The target was the multiphosphoryl transfer protein from Lentisphaerota, possibly a single domain of it.

Target sequence: MSKTTSGIFEIINERGFHARPASLFVQQACVFDSKITVRNEATGDHADGKSLMSLLMLAAARGTKLTIVAEGTDAEEALQFLGEMIAKGFDEE

Starting nanobody, numbered sequentially along the chain: EVQLLESGGGLVQAGDSLRLSCAASGRTSSITAMGWFRQAPGKEREFVAAIRWLSGWTYYADSVKGRFTISRDNAKNTVYLQMNSLKPEDTAIYYCAAKDSFRSPRPRYPSDFDYWGQGTQVTVSS

In silico complex, binder last:
């Protein structure tokens, strides 16, 4: 059963959503079948959560709130996992 | 580094229940998931169940679905396996495992886990 679910998550690591966190995000997002969309709440810009270049263009710094929308049969699982990565600061300081 | 210590194993009869515990110590803030595997004599280590640490999202092997429940207590850094309706084929050494990376969102293979306990024996007599 396809679902749409969303959550708001704050970037907490010092360097923000730079190449390493964005690459990790894409790699893990691609494991899920759901469509993943990321919105930078400070700018209103949207990104495809499965596109590295799209995510990098968000330029999300520490403290930026991101809305992640997942749509698909594994949407809840995807949202919770991706949210966990952000909550742990991508294991960065 | 994470150390894992299992407890709660024992000898029971078919149809009985047991609850296994696995306490994590050391660098526990790095844990992203924990799980249980089992190994019967002469067989390969088999996935039983896993739980994501923050979200509580769970995964089960088909052979245990509906009978086993994995849960965790974040405050105690402990994962549990409630085993109901035990069968002789559940006889095995049960190993606790922990994972400290985000590289595999759906952990179910031994290679997905980074730390292992020493195991606890569960024996189910007919």
């Amino acid at each position: 059963m396809s679902k749409t679910t969303s959550g708001i998550f704050e970037i907490i690591n010092e360097r923000g959503f730079h190449a390493r966190p964005a690459s990790l995000f894409v790699q893990q997002a691609c494991v899920f079948d759901s469509k993943i969309t990321v919105r930078n709440e400070a700018t209103g810009d949207h990104a495809d959560g499965k596109s590295l270049m799209s995510l990098l263009m968000l330029a999300a710094a520490r403290g930026t709130k991101l809305t992640i929308v997942a749509e698909g049969t594994d949407a809840e699982e995807a949202l919770q996992f991706l949210g966990e990565m952000i909550a742990k600061g991508f294991d960065e300081e | 580094e994470v150390q894992l210590l299992e407890s709660g194993g024992g000898l029971v009869q078919a149809g009985d229940s047991l609850r296994l515990s696995c306490a994590a110590s050391g660098r526990t803030s790095s844990i992203t998931a924990m799980g249980w595997f089992r190994q019967a004599p002469g067989k390969e280590r088999e996935f039983v169940a896993a739980i994501r640490w923050l979200s509580g999202w769970t995964y089960y092997a088909d052979s245990v679905k509906g009978r086993f429940t994995i849960s965790r207590d974040n405050a105690k850094n402990t994962v549990y396996l409630q085993m109901n309706s035990l069968k002789p084929e559940d006889t095995a050494i049960y190993y606790c495992a922990a994972k400290d990376s985000f590289r595999s969102p759906r952990p179910r293979y031994p290679s997905d886990f980074d730390y292992w306990g020493q195991g606890t024996q569960v024996t189910v007599s007919s």

All structures and effects on binding described here were computed predictions, not measurements.

## Trial 1: S104A

With S104A in CDR3, the nanobody was predicted to bind about as well as the starting design. The serine had only grazed the target's Q28, and alanine did the same. Removing the hydroxyl had no apparent cost, which suggested that it contributed little at this edge of the interface. The starting design remained the parent.

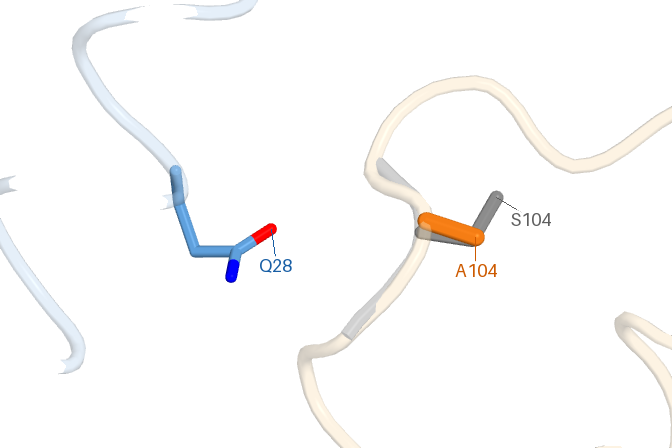
S104A beside the target's Q28, with the old side chain in gray, the new one in orange and target residues in blue. These views use one predicted model apiece and draw its polar contacts as dashes; only those that persist from model to model count as bonds in the text.

## Trial 2: L54Q

L54Q in CDR2 left predicted binding essentially unchanged. The leucine had rested against the target's E84 and K88, whereas glutamine reached only E84. Nearby, the binder's S55 lost its side-chain hydrogen bond and packing with E84, and S29 in CDR1 lost its backbone hydrogen bond to K88.

These contacts were apparently dispensable, or their loss was offset by placing a polar amide next to charged target residues. The mutation was not kept.

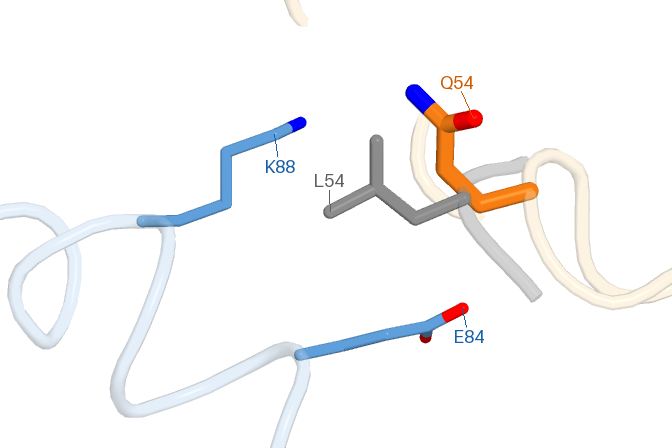
L54Q with the target's E84 and K88.

## Trial 3: P105S

The CDR3 mutation P105S was predicted to bind worse than the parent. The proline ring had sat against a largely hydrophobic patch formed by the target's Q28, V31, F32 and F81. Serine lost V31 but kept the others, and it hydrogen-bonded to Q28 through both side chain and backbone. The binder's R103 also gained a backbone hydrogen bond to Q28.

In this background, the new polar contacts apparently did not make up for the proline's nonpolar surface or the stiffness it gave the loop. The parent was unchanged.

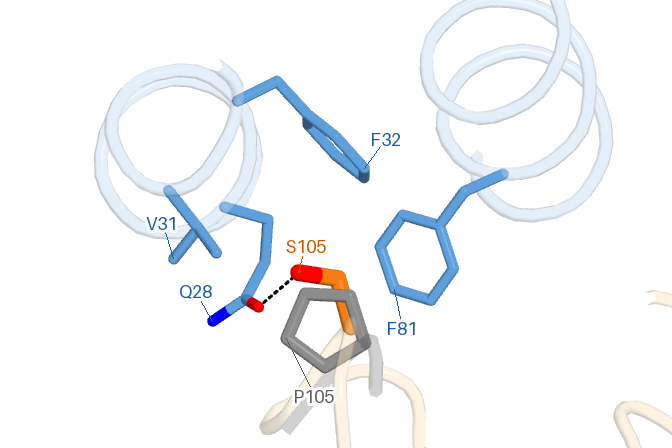
P105S among the target's Q28, V31, F32 and F81.

## Trial 4: Y59A, F102V, P105V

Combining Y59A in CDR2 with F102V and P105V in CDR3 gave a design predicted to bind far worse. It could not be placed reliably on the target, so only the old contacts could be examined. The binder's Y59 had leaned on the target's E77 and hydrogen-bonded to it. F102 had spread across the target's F81, E84, M85, K88 and D91, and P105 had covered the patch around F32.

Alanine could not replace the tyrosine's hydrogen bond, and valine offered much less surface than a phenyl ring. Any of the mutations could have driven the loss, and all were discarded.

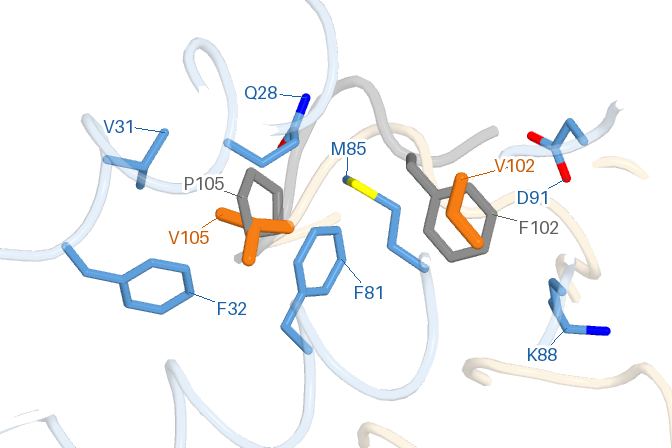
F102V and P105V with the target's Q28, V31, F32, F81, M85, K88 and D91.

## Trial 5: P105L

P105L alone was predicted to bind much worse, and no dependable binding mode emerged. Leucine might have seemed a natural partner for the target's V31, F32 and F81, which the proline had touched. However, it projects farther from the backbone and does not constrain the loop as proline does. The result suggested that hydrophobicity was not enough at this position and that shape mattered. The parent kept its proline.

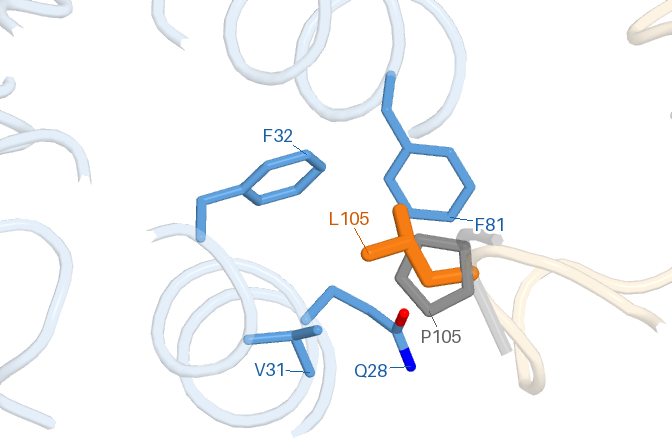
P105L with the target's Q28, V31, F32 and F81.

## Trial 6: R52L, F102L, R106N

Predicted binding fell sharply with R52L, F102L and R106N together, and the position of the nanobody became uncertain. In the parent, R52 in CDR2 had lain against the target's F81 and E84. R106 in CDR3 had rested on the target's F32 and E77 while forming salt bridges with D74 and E77.

The mutations removed positive charge facing an acidic surface and also took away the aromatic ring at binder position 102. Either was a plausible cause, but the trial could not separate them. None was carried forward.

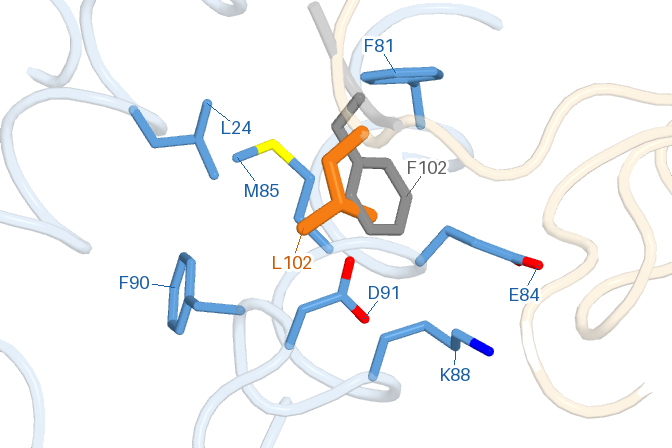
F102L with nearby target residues, including F81, E84, M85, K88 and D91.

## Trial 7: P105R

The P105R variant was predicted to bind far worse than the parent and had no well-defined placement on the target. Although the target's acidic D74 and E77 lay nearby, they were already paired with the binder's R106. A long, charged side chain was probably a poor fit for the spot against V31, F32 and F81 that the compact proline had occupied. The mutation was dropped.

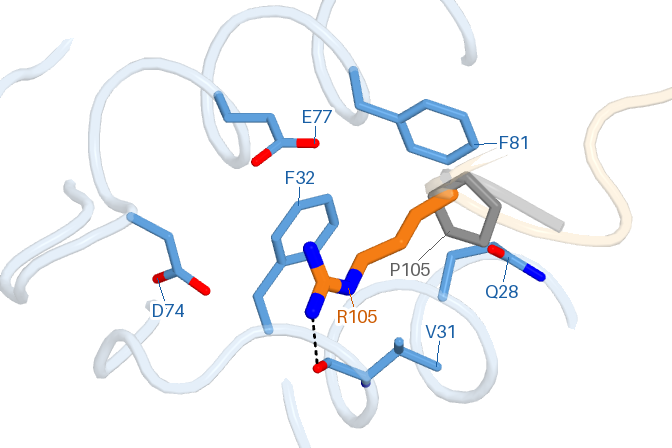
P105R with the target's Q28, V31, F32, D74, E77 and F81.

## Trial 8: P105T

P105T also caused a large drop in predicted binding, leaving no trustworthy model of the complex. Threonine is only a methyl group larger than serine, which had fared less badly and had stayed in contact with the target's Q28, F32 and F81. Branching so close to the backbone may have crowded this patch or favored a different loop shape. The starting design was still the parent.

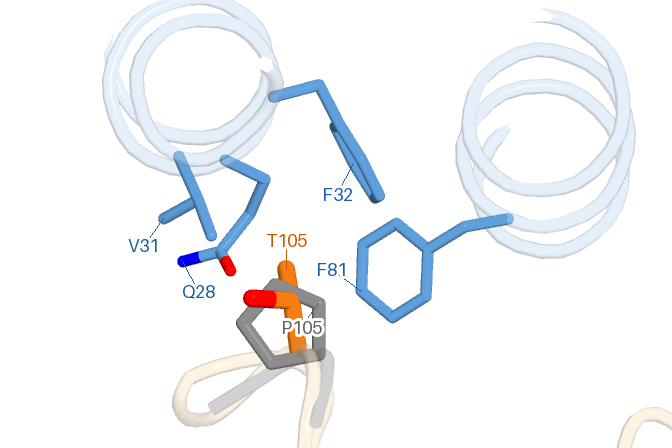
P105T against the target's Q28, V31, F32 and F81.

## Trial 9: L54Q, S55G, P105S

With L54Q, S55G and P105S combined, the nanobody was predicted to bind better. In CDR2, Q54 gave up the leucine's contact with the target's K88, stayed against E84 and made a backbone hydrogen bond to Q80. G55 only brushed Q80, where the serine had contacted Q80 and hydrogen-bonded to E84. In CDR3, S105 lay against the target's F32 and F81, and both it and the backbone of R103 hydrogen-bonded to Q28.

There were apparent costs as well. The binder's S29 lost its hydrogen bond to K88, R106 no longer lay snugly against E77, and R103 came close to the target's like-charged R20.

L54Q alone had been neutral and P105S alone unfavorable, so the gain depended on S55G or on the combination. Glycine may have let CDR2 settle in a way that suited the new CDR3 contacts, but it was never tested alone. This triple mutant became the parent.

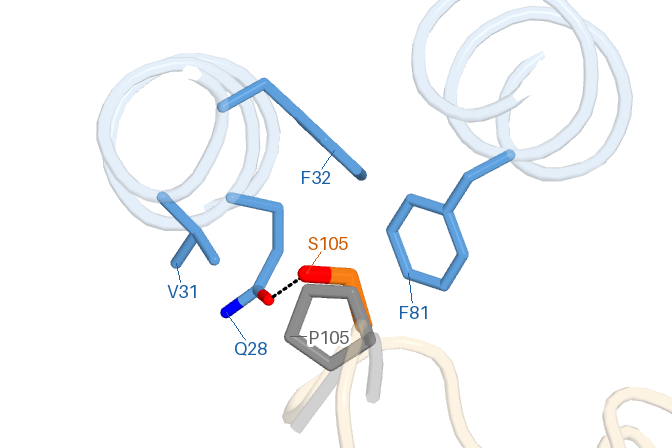
P105S with the target's Q28, V31, F32 and F81.

## Trial 10: R52K, S101H, F102Y

R52K, S101H and F102Y produced a variant predicted to bind much worse than the new parent, with no reliable docked arrangement. In that parent, the binder's R52 lay against the target's F81 and formed a salt bridge with E84, while S101 only skimmed D91. F102 kept its broad contact and also made a backbone hydrogen bond to D91.

The mutations looked modest, but lysine lacks arginine's flat guanidinium group, histidine adds bulk, and tyrosine brings a hydroxyl toward a partly nonpolar surface. Their individual effects were unresolved, and the parent was retained.

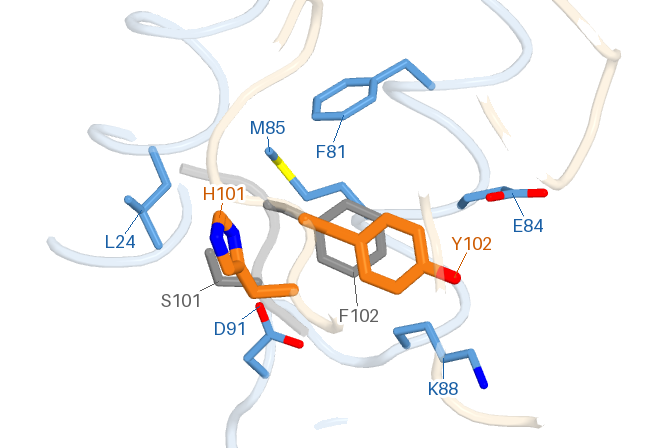
F102Y and S101H with the target's L24, F81, E84, M85, K88 and D91.

## Trial 11: K99A

K99A, at the base of CDR3, was predicted to bind better. Neither the lysine nor the alanine made a lasting contact with the target. Elsewhere, the binder's R103 was no longer close to the target's R20, and Q54 lost its backbone hydrogen bond to Q80.

The effect was presumably indirect. A small, neutral residue may have changed how CDR3 sat and eased the repulsion between the arginines, though the contacts did not establish this. K99A was added to the parent.

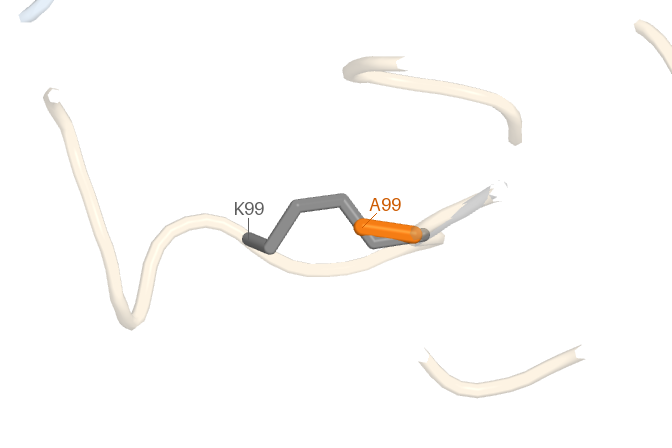
K99A, with no target residue close enough to be drawn.

## Trial 12: Q54I, G55I, W57Y

The CDR2 mutations Q54I, G55I and W57Y were together predicted to bind far worse. I54 touched the target's E84 as glutamine had, and I55 pressed against Q80, which glycine had hardly reached. W57 had covered the target's E76 and E77. Tyrosine shifted to E77 and Q80 and hydrogen-bonded to the backbone of E77. In CDR3, R106 lost a contact it had with V31 in the parent.

The contacts did not readily explain so large a drop. Branched hydrophobic residues may have suited neither the loop nor the polar helix face, or the larger tryptophan ring may have been missed. The parent stayed as it was.

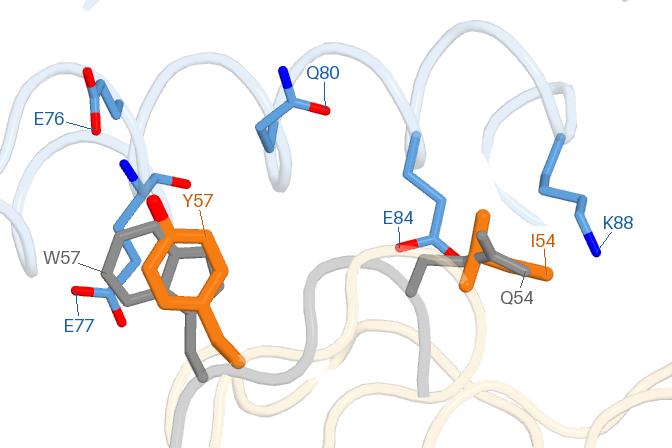
W57Y and Q54I with the target's E76, E77, Q80, E84 and K88.

## Trial 13: Q54I, F102Y, S105P

A design carrying Q54I, F102Y and S105P was predicted to bind worse. I54 again sat against the target's E84. Y102 stayed on F81, E84 and K88 and gained a hydrogen bond to E84, but it lost M85 and D91, including the backbone hydrogen bond. Restoring P105 recovered its contact with the target's V31 at the expense of the serine's hydrogen bonds to Q28, while the binder's R106 lost V31.

Tyrosine could evidently be accommodated at position 102 in this background, though with a smaller footprint. That may have contributed to the decline, as may the other mutations. None was kept.

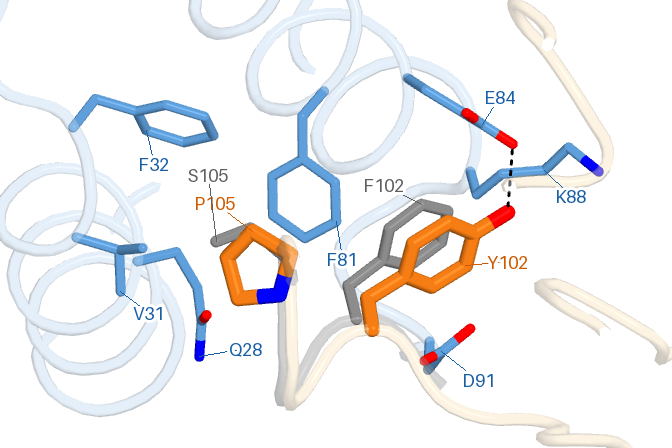
F102Y and S105P with the target's Q28, V31, F32, F81, E84, K88 and D91.

## Trial 14: F102Y, R103Y, S105T

Much worse binding was predicted for F102Y, R103Y and S105T, and the complex could not be modelled with confidence. The mutations altered the CDR3 stretch in which F102 had hydrogen-bonded to the target's D91, and R103 and S105 to Q28. Because R103 had bonded through its backbone, the role of its side chain was unclear. Threonine at 105 had been very unfavorable in the starting design, making it a suspect here without clearing the tyrosines. The parent was retained.

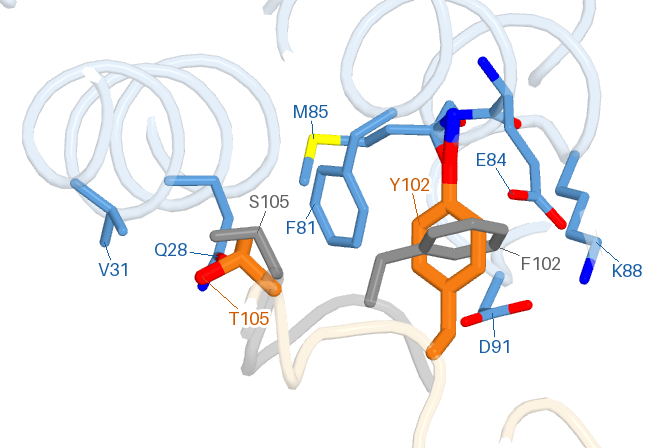
F102Y and S105T with the target's Q28, V31, F81, E84, M85, K88 and D91.

## Trial 15: S104P

The single mutation S104P was predicted to bind far worse, with no convincing placement on the target. The serine had made only glancing contact with the target's Q28 and F81, and alanine had been tolerated here in the starting design. The problem therefore probably lay in the backbone. Proline removes an amide hydrogen and restricts rotation, which could have displaced the binder's flanking R103 and S105 from Q28. It was not adopted.

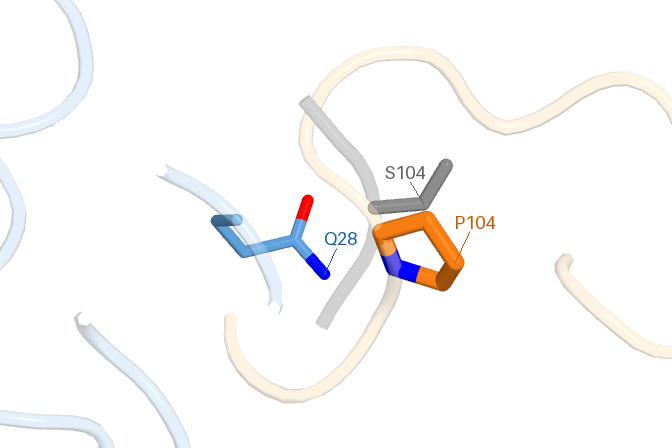
S104P near the target's Q28, with the variant laid onto the parent's pose.

## Trial 16: R52K, F102P, R103T

R52K, F102P and R103T left the nanobody predicted to bind much worse and without a credible binding mode. In this parent, R52 hydrogen-bonded to the target's Q80 and rested on F81, and lysine might not have reproduced that geometry. Proline at 102 removed the ring that had spanned the target's F81, M85 and K88. Together with threonine at 103, it may also have reshaped the backbone that bonded to D91 and Q28. No single mutation could be blamed, and all were set aside.

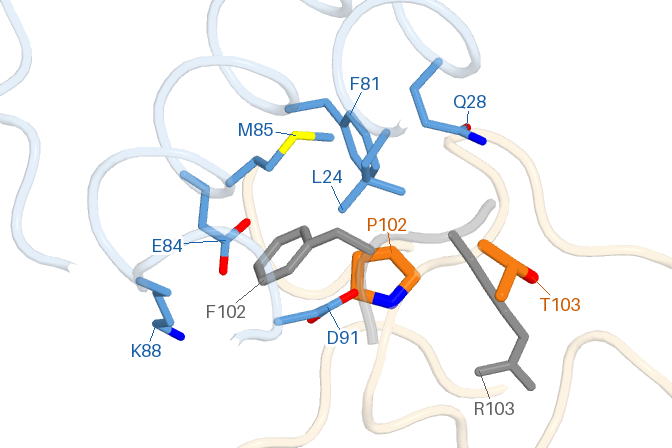
F102P and R103T, laid onto the parent's pose, with target residues including Q28, F81, M85, K88 and D91.

## Trial 17: S105L

With S105L, predicted binding was far worse, and the nanobody again had no reliable position. Leucine could not make the serine's side-chain hydrogen bond to the target's Q28, and it needed more room against F32 and F81. It had been just as unfavorable in place of proline, so excess bulk was the simpler explanation for both results. The parent kept its serine.

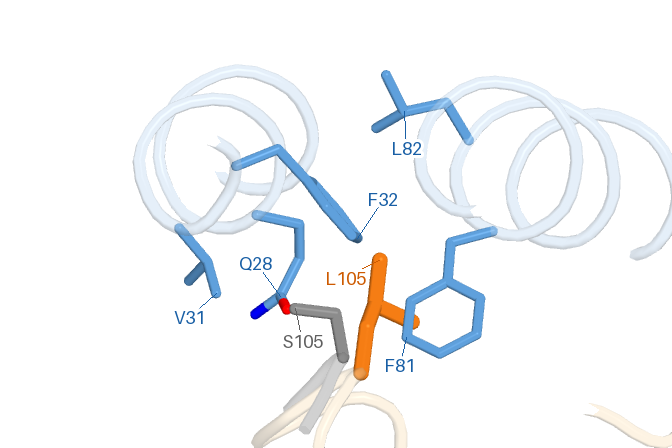
S105L with the target's Q28, V31, F32, F81 and L82.

## What the predictions favored

The best design overall came from trial 11 and carried L54Q, S55G, K99A and P105S. It was predicted to bind far better than the starting nanobody, although its modelled interface was only moderately confident.

Final sequence: EVQLLESGGGLVQAGDSLRLSCAASGRTSSITAMGWFRQAPGKEREFVAAIRWQGGWTYYADSVKGRFTISRDNAKNTVYLQMNSLKPEDTAIYYCAAADSFRSSRPRYPSDFDYWGQGTQVTVSS

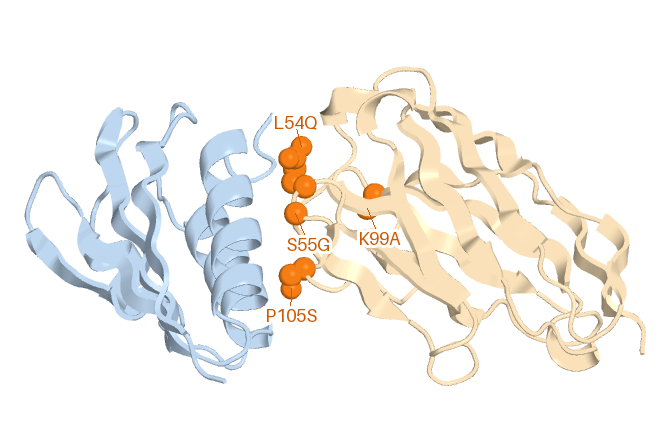
The final complex, with the target in pale blue, the binder in pale orange and the side chains that differ from the start as orange spheres.

The predictions favored a binder that covered the target's nonpolar patch around F32, F81 and M85 and offered polar partners to its rim. In CDR3, F102 supplied the broad aromatic contact. Every design that replaced it fared worse, though always alongside other mutations. Position 105 needed a compact side chain: proline in the starting design, or serine bonding to the target's Q28 once Q54 and G55 were present. R106 provided positive charge for the target's D74 and E77, and alanine was preferred over lysine at the noncontacting position 99.

In CDR2, the best design kept R52 against the target's Q80 and F81, and the aromatic W57 and Y59 over the acidic E76 and E77, although none was tested alone. Polar Q54 and minimal G55 suited the neighboring helix face in combination. The clearest things to avoid were leucine, arginine or threonine at binder position 105 and proline at 104, with more tentative evidence against pairing isoleucines at 54 and 55.